# Designing a nanobody against ribonuclease P protein component 1

The target is ribonuclease P protein component 1 from a Candidatus Woesearchaeota archaeon.

Target sequence: MVKKIVFPHELIGEKIEIIRSKNNSNVGIKGKVIDETKMTLKIKWGEKVKTLLKNNITFKIVRNEQIIIGQEIMKRPEERIKGK

Starting nanobody, numbered sequentially along the chain: QVQLVESGGGLVQAGGSLRLSCAASGNISGITIRGWYRQTPGSQRELVATILSEKGPYAGNTNYVDSVKGRFTISGDNAKNTVYLQMSSLKPEDTAVYYCNLYNYDSSTGRFYAYWGQGTQVTVSS

Backbone model:
Amino acid sequence: MVKKIVFPHELIGEKIEIIRSKNNSNVGIKGKVIDETKMTLKIKWGEKVKTLLKNNITFKIVRNEQIIIGQEIMKRPEERIKGK
Amino acid sequence: QVQLVESGGGLVQAGGSLRLSCAASGNISGITIRGWYRQTPGSQRELVATILSEKGPYAGNTNYVDSVKGRFTISGDNAKNTVYLQMSSLKPEDTAVYYCNLYNYDSSTGRFYAYWGQGTQVTVSS
Repeated sequence: MVKKIVFPHELIGEKIEIIRSKNNSNVGIKGKVIDETKMTLKIKWGEKVKTLLKNNITFKIVRNEQIIIGQEIMKRPEERIKGK
Repeated sequence: QVQLVESGGGLVQAGGSLRLSCAASGNISGITIRGWYRQTPGSQRELVATILSEKGPYAGNTNYVDSVKGRFTISGDNAKNTVYLQMSSLKPEDTAVYYCNLYNYDSSTGRFYAYWGQGTQVTVSS
């Protein structure tokens, strides 16, 4: 479901909040994205680090309240910019 | 524009129940993520519960933070454009201002836009 998506070309460095997840224990976590692959985001908050599957989450970018459905960003960052 | 109006807050004794309502009006799309957040003085607003409303396989999906799981239930009534938070087994630590919100999908921009209610006070006494 690819539509006109306006979102950052790079998620590393953004603070996000998990607002929906197939794993309910991830809901409400606020963390900084420290790495991104095709299928995953790695987030850090406090001393904790967690790797989340994009396919399992919907999250908010705290800076601008943009909502990202993780399935829609299942490309590497550079491919995402090129492809649309 | 979307406008949200909360109701149902108040004072209740520990162990009691309250039902919060969040009525939405305006141009609401077929895809929304609705939720409840709460905030105590001196703290950041925290997520309590969310519900996805969309046509298709994801309709009605709910999530809760661990501190309320099993005690709170989020639900929706699409005919009234209203989302509810049924709160049971209330504890003093549930005392907060509760805000409903709605993320409204706009197909022309491909973005969700956030709307917030005014907040309703819930006070749980021991």

All structures and binding effects described here are computed, and none is measured.

## Trial 1: T50K

Problem: The starting design is the baseline. Its Thr50, in CDR2, packs against the target's Ile19 and hydrogen-bonds to that residue's backbone. Is my colleague right that T50K weakens predicted binding?

Solution: Yes, and by a lot. The variant has no reliable docked position. A long, charged lysine probably cannot reproduce the close fit of threonine's hydroxyl against the target strand.

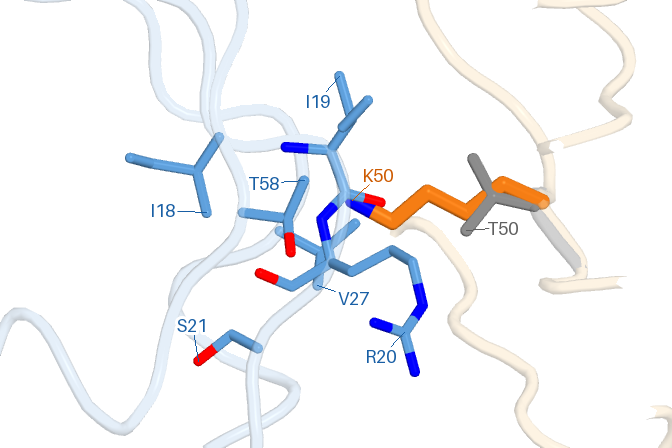
T50K (old side chain gray, new orange) is overlaid on the baseline pose near target Ile19 and Arg20 (blue). The close-ups each come from a single predicted structure, whose polar contacts are dashed; some don't hold up in repeat predictions, and the text doesn't count them.

## Trial 2: I33T and G110S

Problem: The binder's Ile33, in CDR1, rests on target Ile19 and Arg20, while Gly110, in CDR3, grazes target Lys4 and Ile5. How would you describe the predicted impact of I33T with G110S?

Solution: Strongly negative, most likely, with no convincing complex. Threonine makes a hydrophobic contact smaller and more polar, and serine restricts a flexible backbone. Either could be responsible.

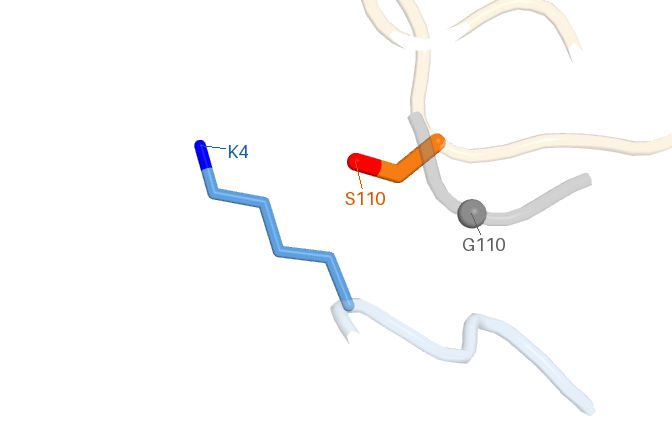
G110S is overlaid on the baseline pose beside target Lys4.

## Trial 3: Y103N and Y105F

Problem: In CDR3, Tyr103 packs against target Ile19 and Ile67 and hydrogen-bonds to target Lys60 and Glu65. Tyr105 has no lasting contact. With Y103N and Y105F, should the binder hold on more or less avidly?

Solution: Much less avidly, in the prediction, and its placement becomes uncertain. Asparagine lacks tyrosine's ring and reach, which makes it the likelier cause, though the replacements are not separated.

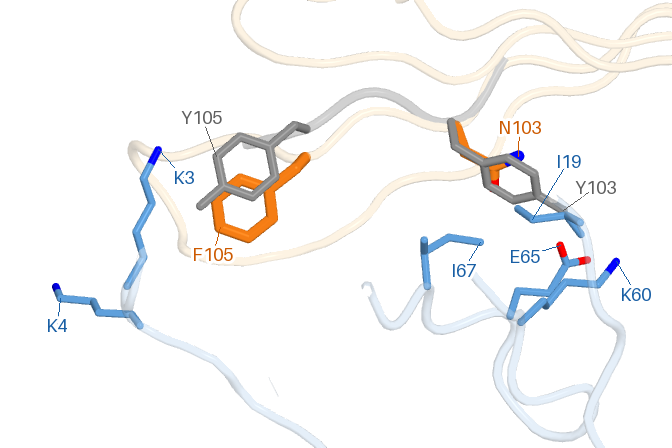
Y103N and Y105F are overlaid on the baseline pose with target Ile19, Lys60, Glu65 and Ile67.

## Trial 4: I33R and Y105R

Problem: I33R replaces the binder's contact with target Ile19 and Arg20, and Y105R changes a residue with no steady partner. Can you summarise the predicted consequence?

Solution: Greatly reduced binding, with no dependable pose. Arg33 would put a positive charge near target Arg20, but Arg105 may also contribute.

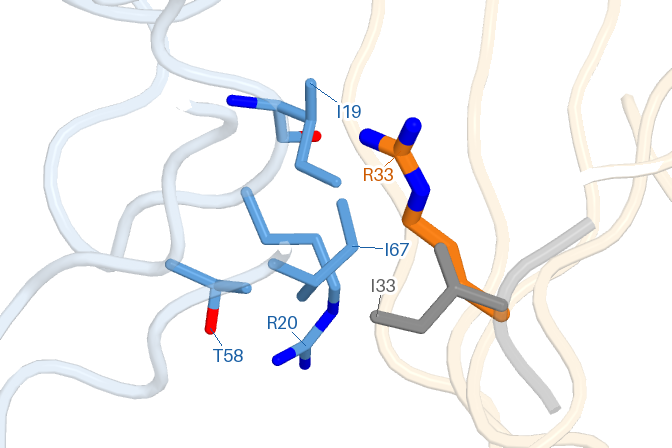
I33R is overlaid on the baseline pose near target Ile19 and Arg20.

## Trial 5: I33V

Problem: I33V removes one carbon from the side chain lying against target Ile19 and Arg20. My colleague expects poorer binding than the baseline's. Do you agree?

Solution: Your colleague is right: predicted binding falls sharply, and the binder finds no clear position. Valine is also hydrophobic and branched, so this site seems to require isoleucine's particular shape.

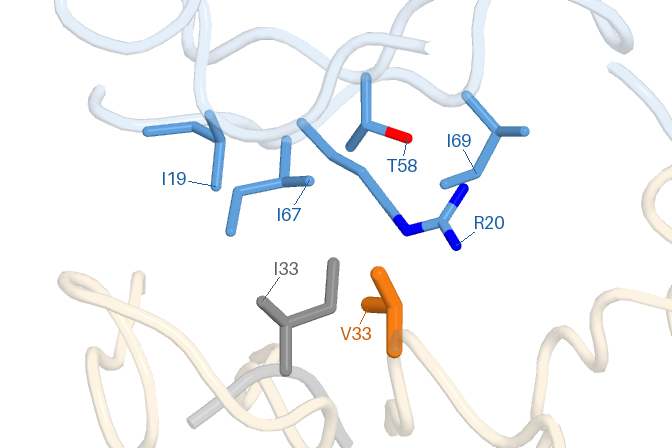
I33V is shown with target Ile19, Arg20 and Thr58.

## Trial 6: L52Q and F112Y

Problem: Leu52, in CDR2, leans on target Arg20, and Phe112, in CDR3, on target Ile67. What impact would you expect from L52Q with F112Y?

Solution: Positive, most likely, and the pair becomes the baseline. Gln52 still packs against target Arg20 and adds a hydrogen bond to it, while Tyr112 stays on target Ile67. The binder's Ala114 now touches target Glu65, and its Trp116 hydrogen-bonds to that glutamate. Adding polar groups without losing packing may help, but neither replacement can be credited alone.

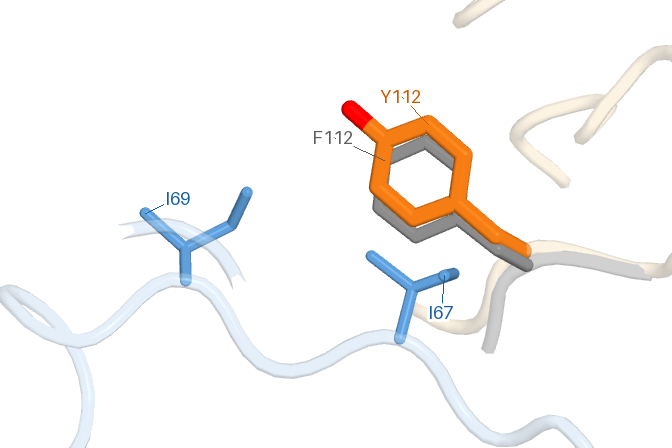
F112Y is shown with target Ile67 and Ile69.

## Trial 7: I33W

Problem: I33W puts a large aromatic group where isoleucine meets target Ile19 and Arg20. Is the variant predicted to bind more or less avidly than the baseline?

Solution: Far less avidly, and no credible complex emerges. With both valine and tryptophan faring badly, the space appears closely matched to isoleucine.

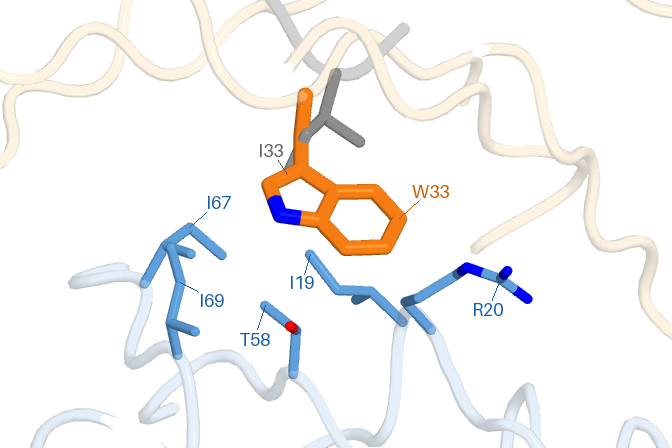
I33W is shown with target Ile19, Arg20 and Ile67.

## Trial 8: G110R

Problem: The binder's Gly110 only brushes target Lys4. How would you sum up the modelled consequence of G110R?

Solution: Reduced binding. Arg110 merely skims target Glu72, and the binder's Tyr58 gains contact with target Lys22. Meanwhile, target Glu65 loses its hydrogen bond from Tyr103 and its packing with Ala114 and Trp116. Replacing the flexible glycine may shift CDR3.

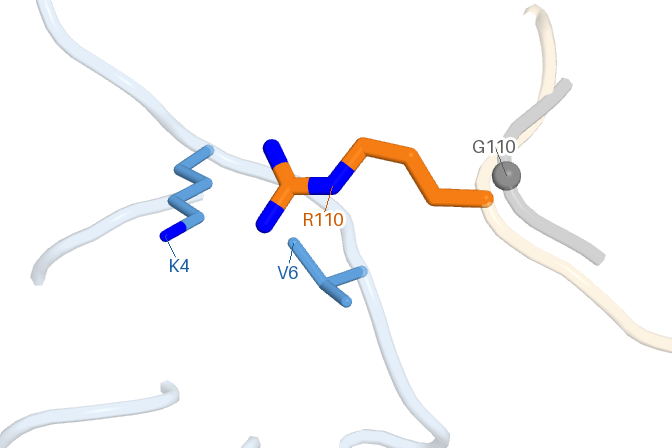
G110R is shown with target Lys4 and Val6.

## Trial 9: Y103R and A114D

Problem: The binder's Tyr103 lies against target Ile19, Lys60 and Ile67 and hydrogen-bonds to Lys60 and Glu65. Its Ala114 also touches Glu65. Does Y103R with A114D lower predicted binding, as my colleague thinks?

Solution: Yes, steeply, leaving no trustworthy pose. Arg103 gives up the ring and brings positive charge toward target Lys60, while Asp114 brings negative charge toward target Glu65. Either mismatch could explain it.

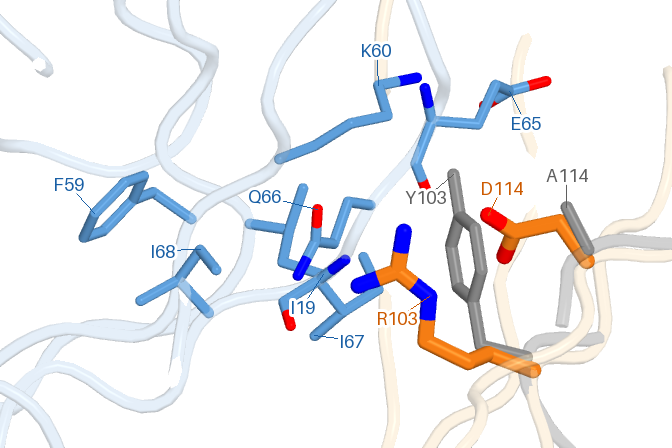
Y103R and A114D are overlaid on the baseline pose with target Lys60, Glu65 and Ile67.

## Trial 10: P57D

Problem: Pro57, in CDR2, makes no persistent contact with the target. How would you describe the predicted impact of P57D?

Solution: Negligible, most likely, so the baseline keeps proline. Asp57 finds no partner either. The binder's Ala114 and Trp116 lose their contacts with target Glu65, which suggests those contacts are dispensable.

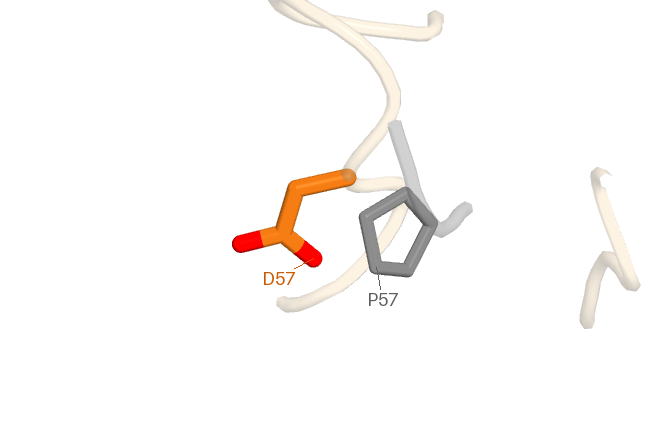
P57D is shown, with no target residue close enough to draw.

## Trial 11: I33L and A114Y

Problem: The binder's Ile33 sits on target Ile19 and Arg20, and its Ala114 on target Glu65. Would I33L with A114Y bind more or less avidly?

Solution: It is predicted to bind much less avidly, with no settled position. Leucine has isoleucine's size but branches differently, and tyrosine is far bulkier than alanine. Both could disturb the fit, so leucine alone cannot be blamed.

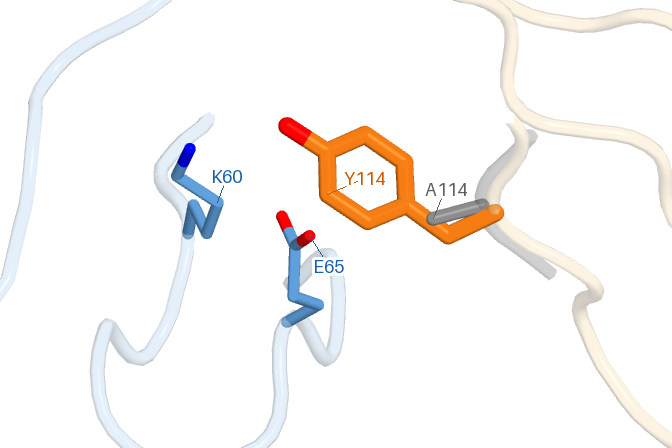
A114Y is overlaid on the baseline pose near target Lys60 and Glu65.

## Trial 12: Y103T

Problem: Y103T alone replaces the tyrosine that reaches target Ile19, Lys60, Glu65 and Ile67. What is the predicted consequence?

Solution: Severely reduced binding, and the docking becomes unreliable. Threonine keeps a hydroxyl but holds it close to the backbone. Tyrosine probably suits this site because its ring covers hydrophobic surface while carrying the hydroxyl out to the charged pair.

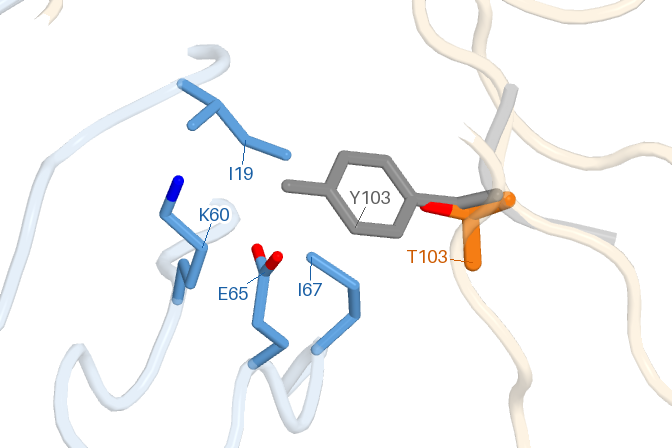
Y103T is overlaid on the baseline pose with target Ile19, Lys60, Glu65 and Ile67.

## Trial 13: I33R

Problem: I33R now comes alone, again at the contact with target Ile19 and Arg20. My colleague expects weaker binding. What is your opinion?

Solution: The prediction agrees: binding is far weaker, with no well-defined complex. Arginine here is harmful without Y105R. Charge repulsion may contribute, but poor fit would also explain the results with uncharged valine and tryptophan.

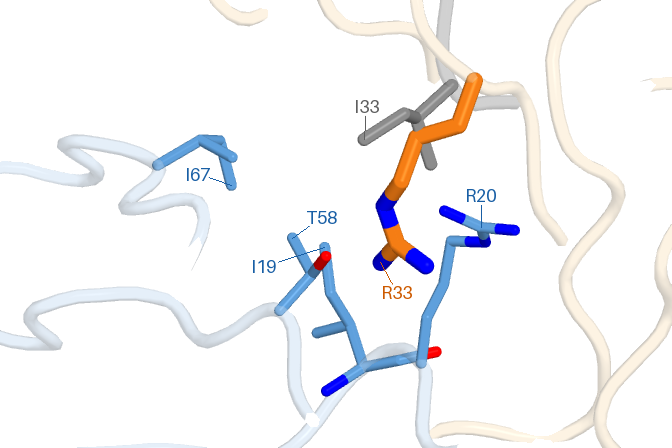
I33R is overlaid on the baseline pose with target Ile19, Arg20 and Thr58.

## Trial 14: Y112K

Problem: The binder's Tyr112 rests against target Ile67. What impact do you expect from Y112K?

Solution: Very negative, most likely, as no stable arrangement is predicted. Phenylalanine and tyrosine both maintain this contact, so the target's isoleucine seems to prefer a broad ring to a flexible, charged chain.

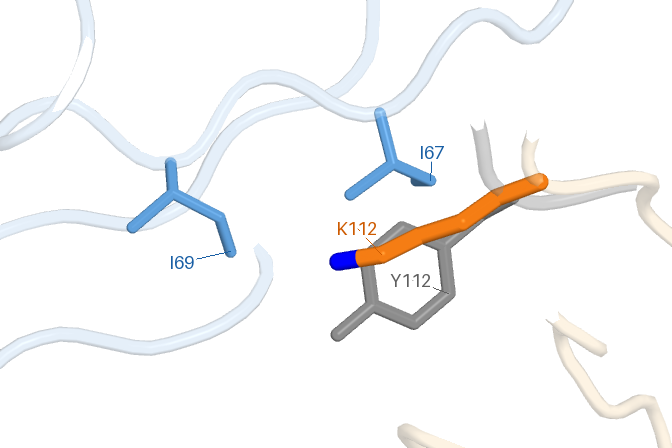
Y112K is overlaid on the baseline pose near target Ile67 and Ile69.

## Trial 15: T32Y

Problem: Thr32, in CDR1, has no steady contact with the target. Is T32Y predicted to bind more or less avidly than the baseline?

Solution: Far more avidly, and it becomes the baseline. Tyr32 has no steady contact either, but hydrogen bonds appear from the binder's Gln44 to target Lys15, its Leu47 backbone to target Glu17, and its Tyr58 to target Arg20. The binder's Gln52 stops packing on Arg20, and its Asn63 loses hydrogen bonds to the target's Ser21 backbone and Asn24. Direct contact does not explain the gain, so tyrosine may act by reshaping the binding loops.

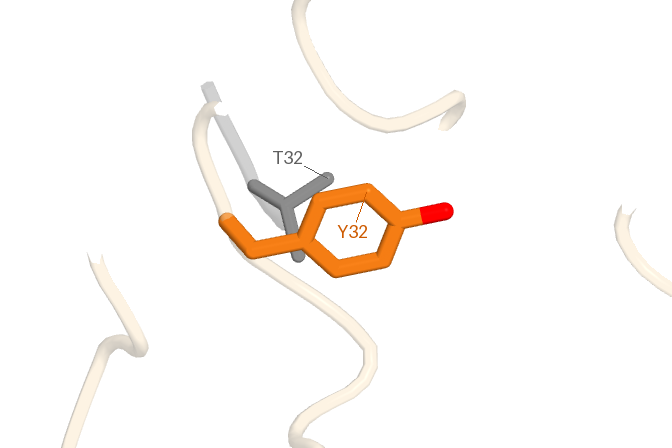
T32Y is shown, with no target residue near enough to draw.

## Trial 16: Y58F and Y103A

Problem: Tyr58, in CDR2, packs on target Arg20 and hydrogen-bonds to it and to target Gln71. The binder's Tyr103 bonds to target Lys60 and Glu65 and packs on Lys60 and Ile67. Can you summarise the predicted effect of Y58F with Y103A?

Solution: Greatly reduced binding, without a believable pose. Both hydroxyls disappear, along with the ring at 103. Since Y103T alone is so damaging, alanine may suffice to explain this, and the value of Tyr58's hydroxyl remains unknown.

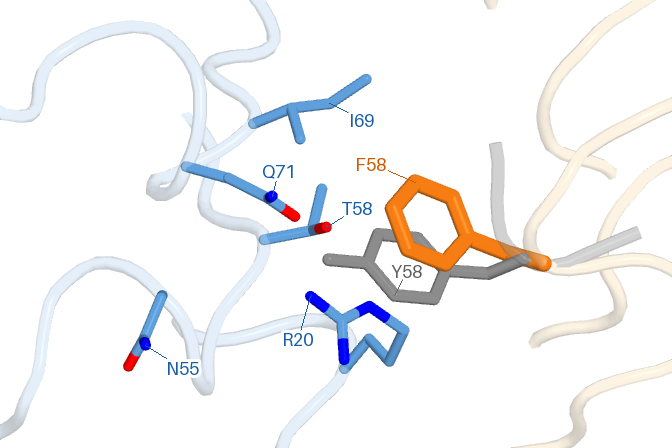
Y58F is shown with target Arg20, Ile69 and Gln71.

## Trial 17: Q52F

Problem: The binder's Gln52 now makes only glancing contact with target Arg20. Is my colleague right that Q52F weakens predicted binding?

Solution: No, it is predicted to bind more strongly, and the replacement is kept. Phe52 packs against target Arg20 and Thr58. The binder's Tyr58 gains contact with target Ile69, and its Asn61 with target Arg20. An aromatic face can lie against arginine's flat, charged end, which may serve better than a loosely engaged glutamine.

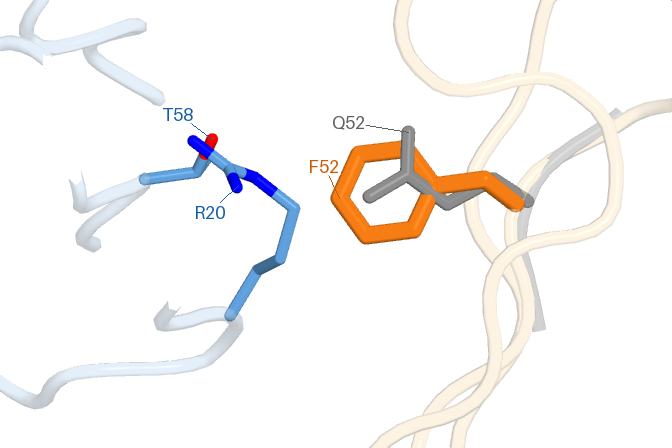
Q52F is shown with target Arg20 and Thr58.

## What the target wants from a binder

The best design carries T32Y, L52F (by way of glutamine) and F112Y. It has a confidently modelled interface and is predicted to bind far better than the start.

Final sequence: QVQLVESGGGLVQAGGSLRLSCAASGNISGIYIRGWYRQTPGSQRELVATIFSEKGPYAGNTNYVDSVKGRFTISGDNAKNTVYLQMSSLKPEDTAVYYCNLYNYDSSTGRYYAYWGQGTQVTVSS

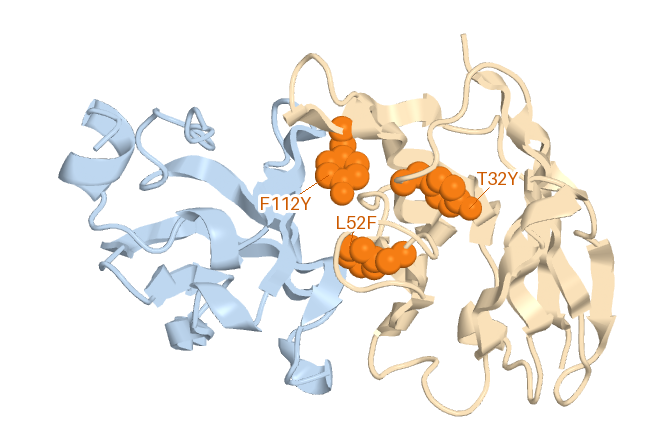
The final complex shows the target in pale blue, the binder in pale orange and the changed side chains as orange spheres.

The predictions favor a close fit to the target's strands. At target Ile19, they favor isoleucine at binder position 33 and a short, hydrogen-bonding threonine at 50. Around target Lys60, Glu65 and Ile67, they favor both the ring and the reach of Tyr103, with another aromatic residue at 112 against Ile67.

Target Arg20 is best served by Phe52, accompanied by the binder's Tyr58, Asn61 and Asn63. Framework residues Gln44, Arg45 and Leu47 extend the modelled interface to target Lys15, Glu17 and Lys30, although their importance is untested. Tyrosine is also favored at binder position 32, despite making no steady contact.

The predictions argue against resizing Ile33, shortening Tyr103, or placing lysine or arginine at binder positions 33, 50, 110 or 112.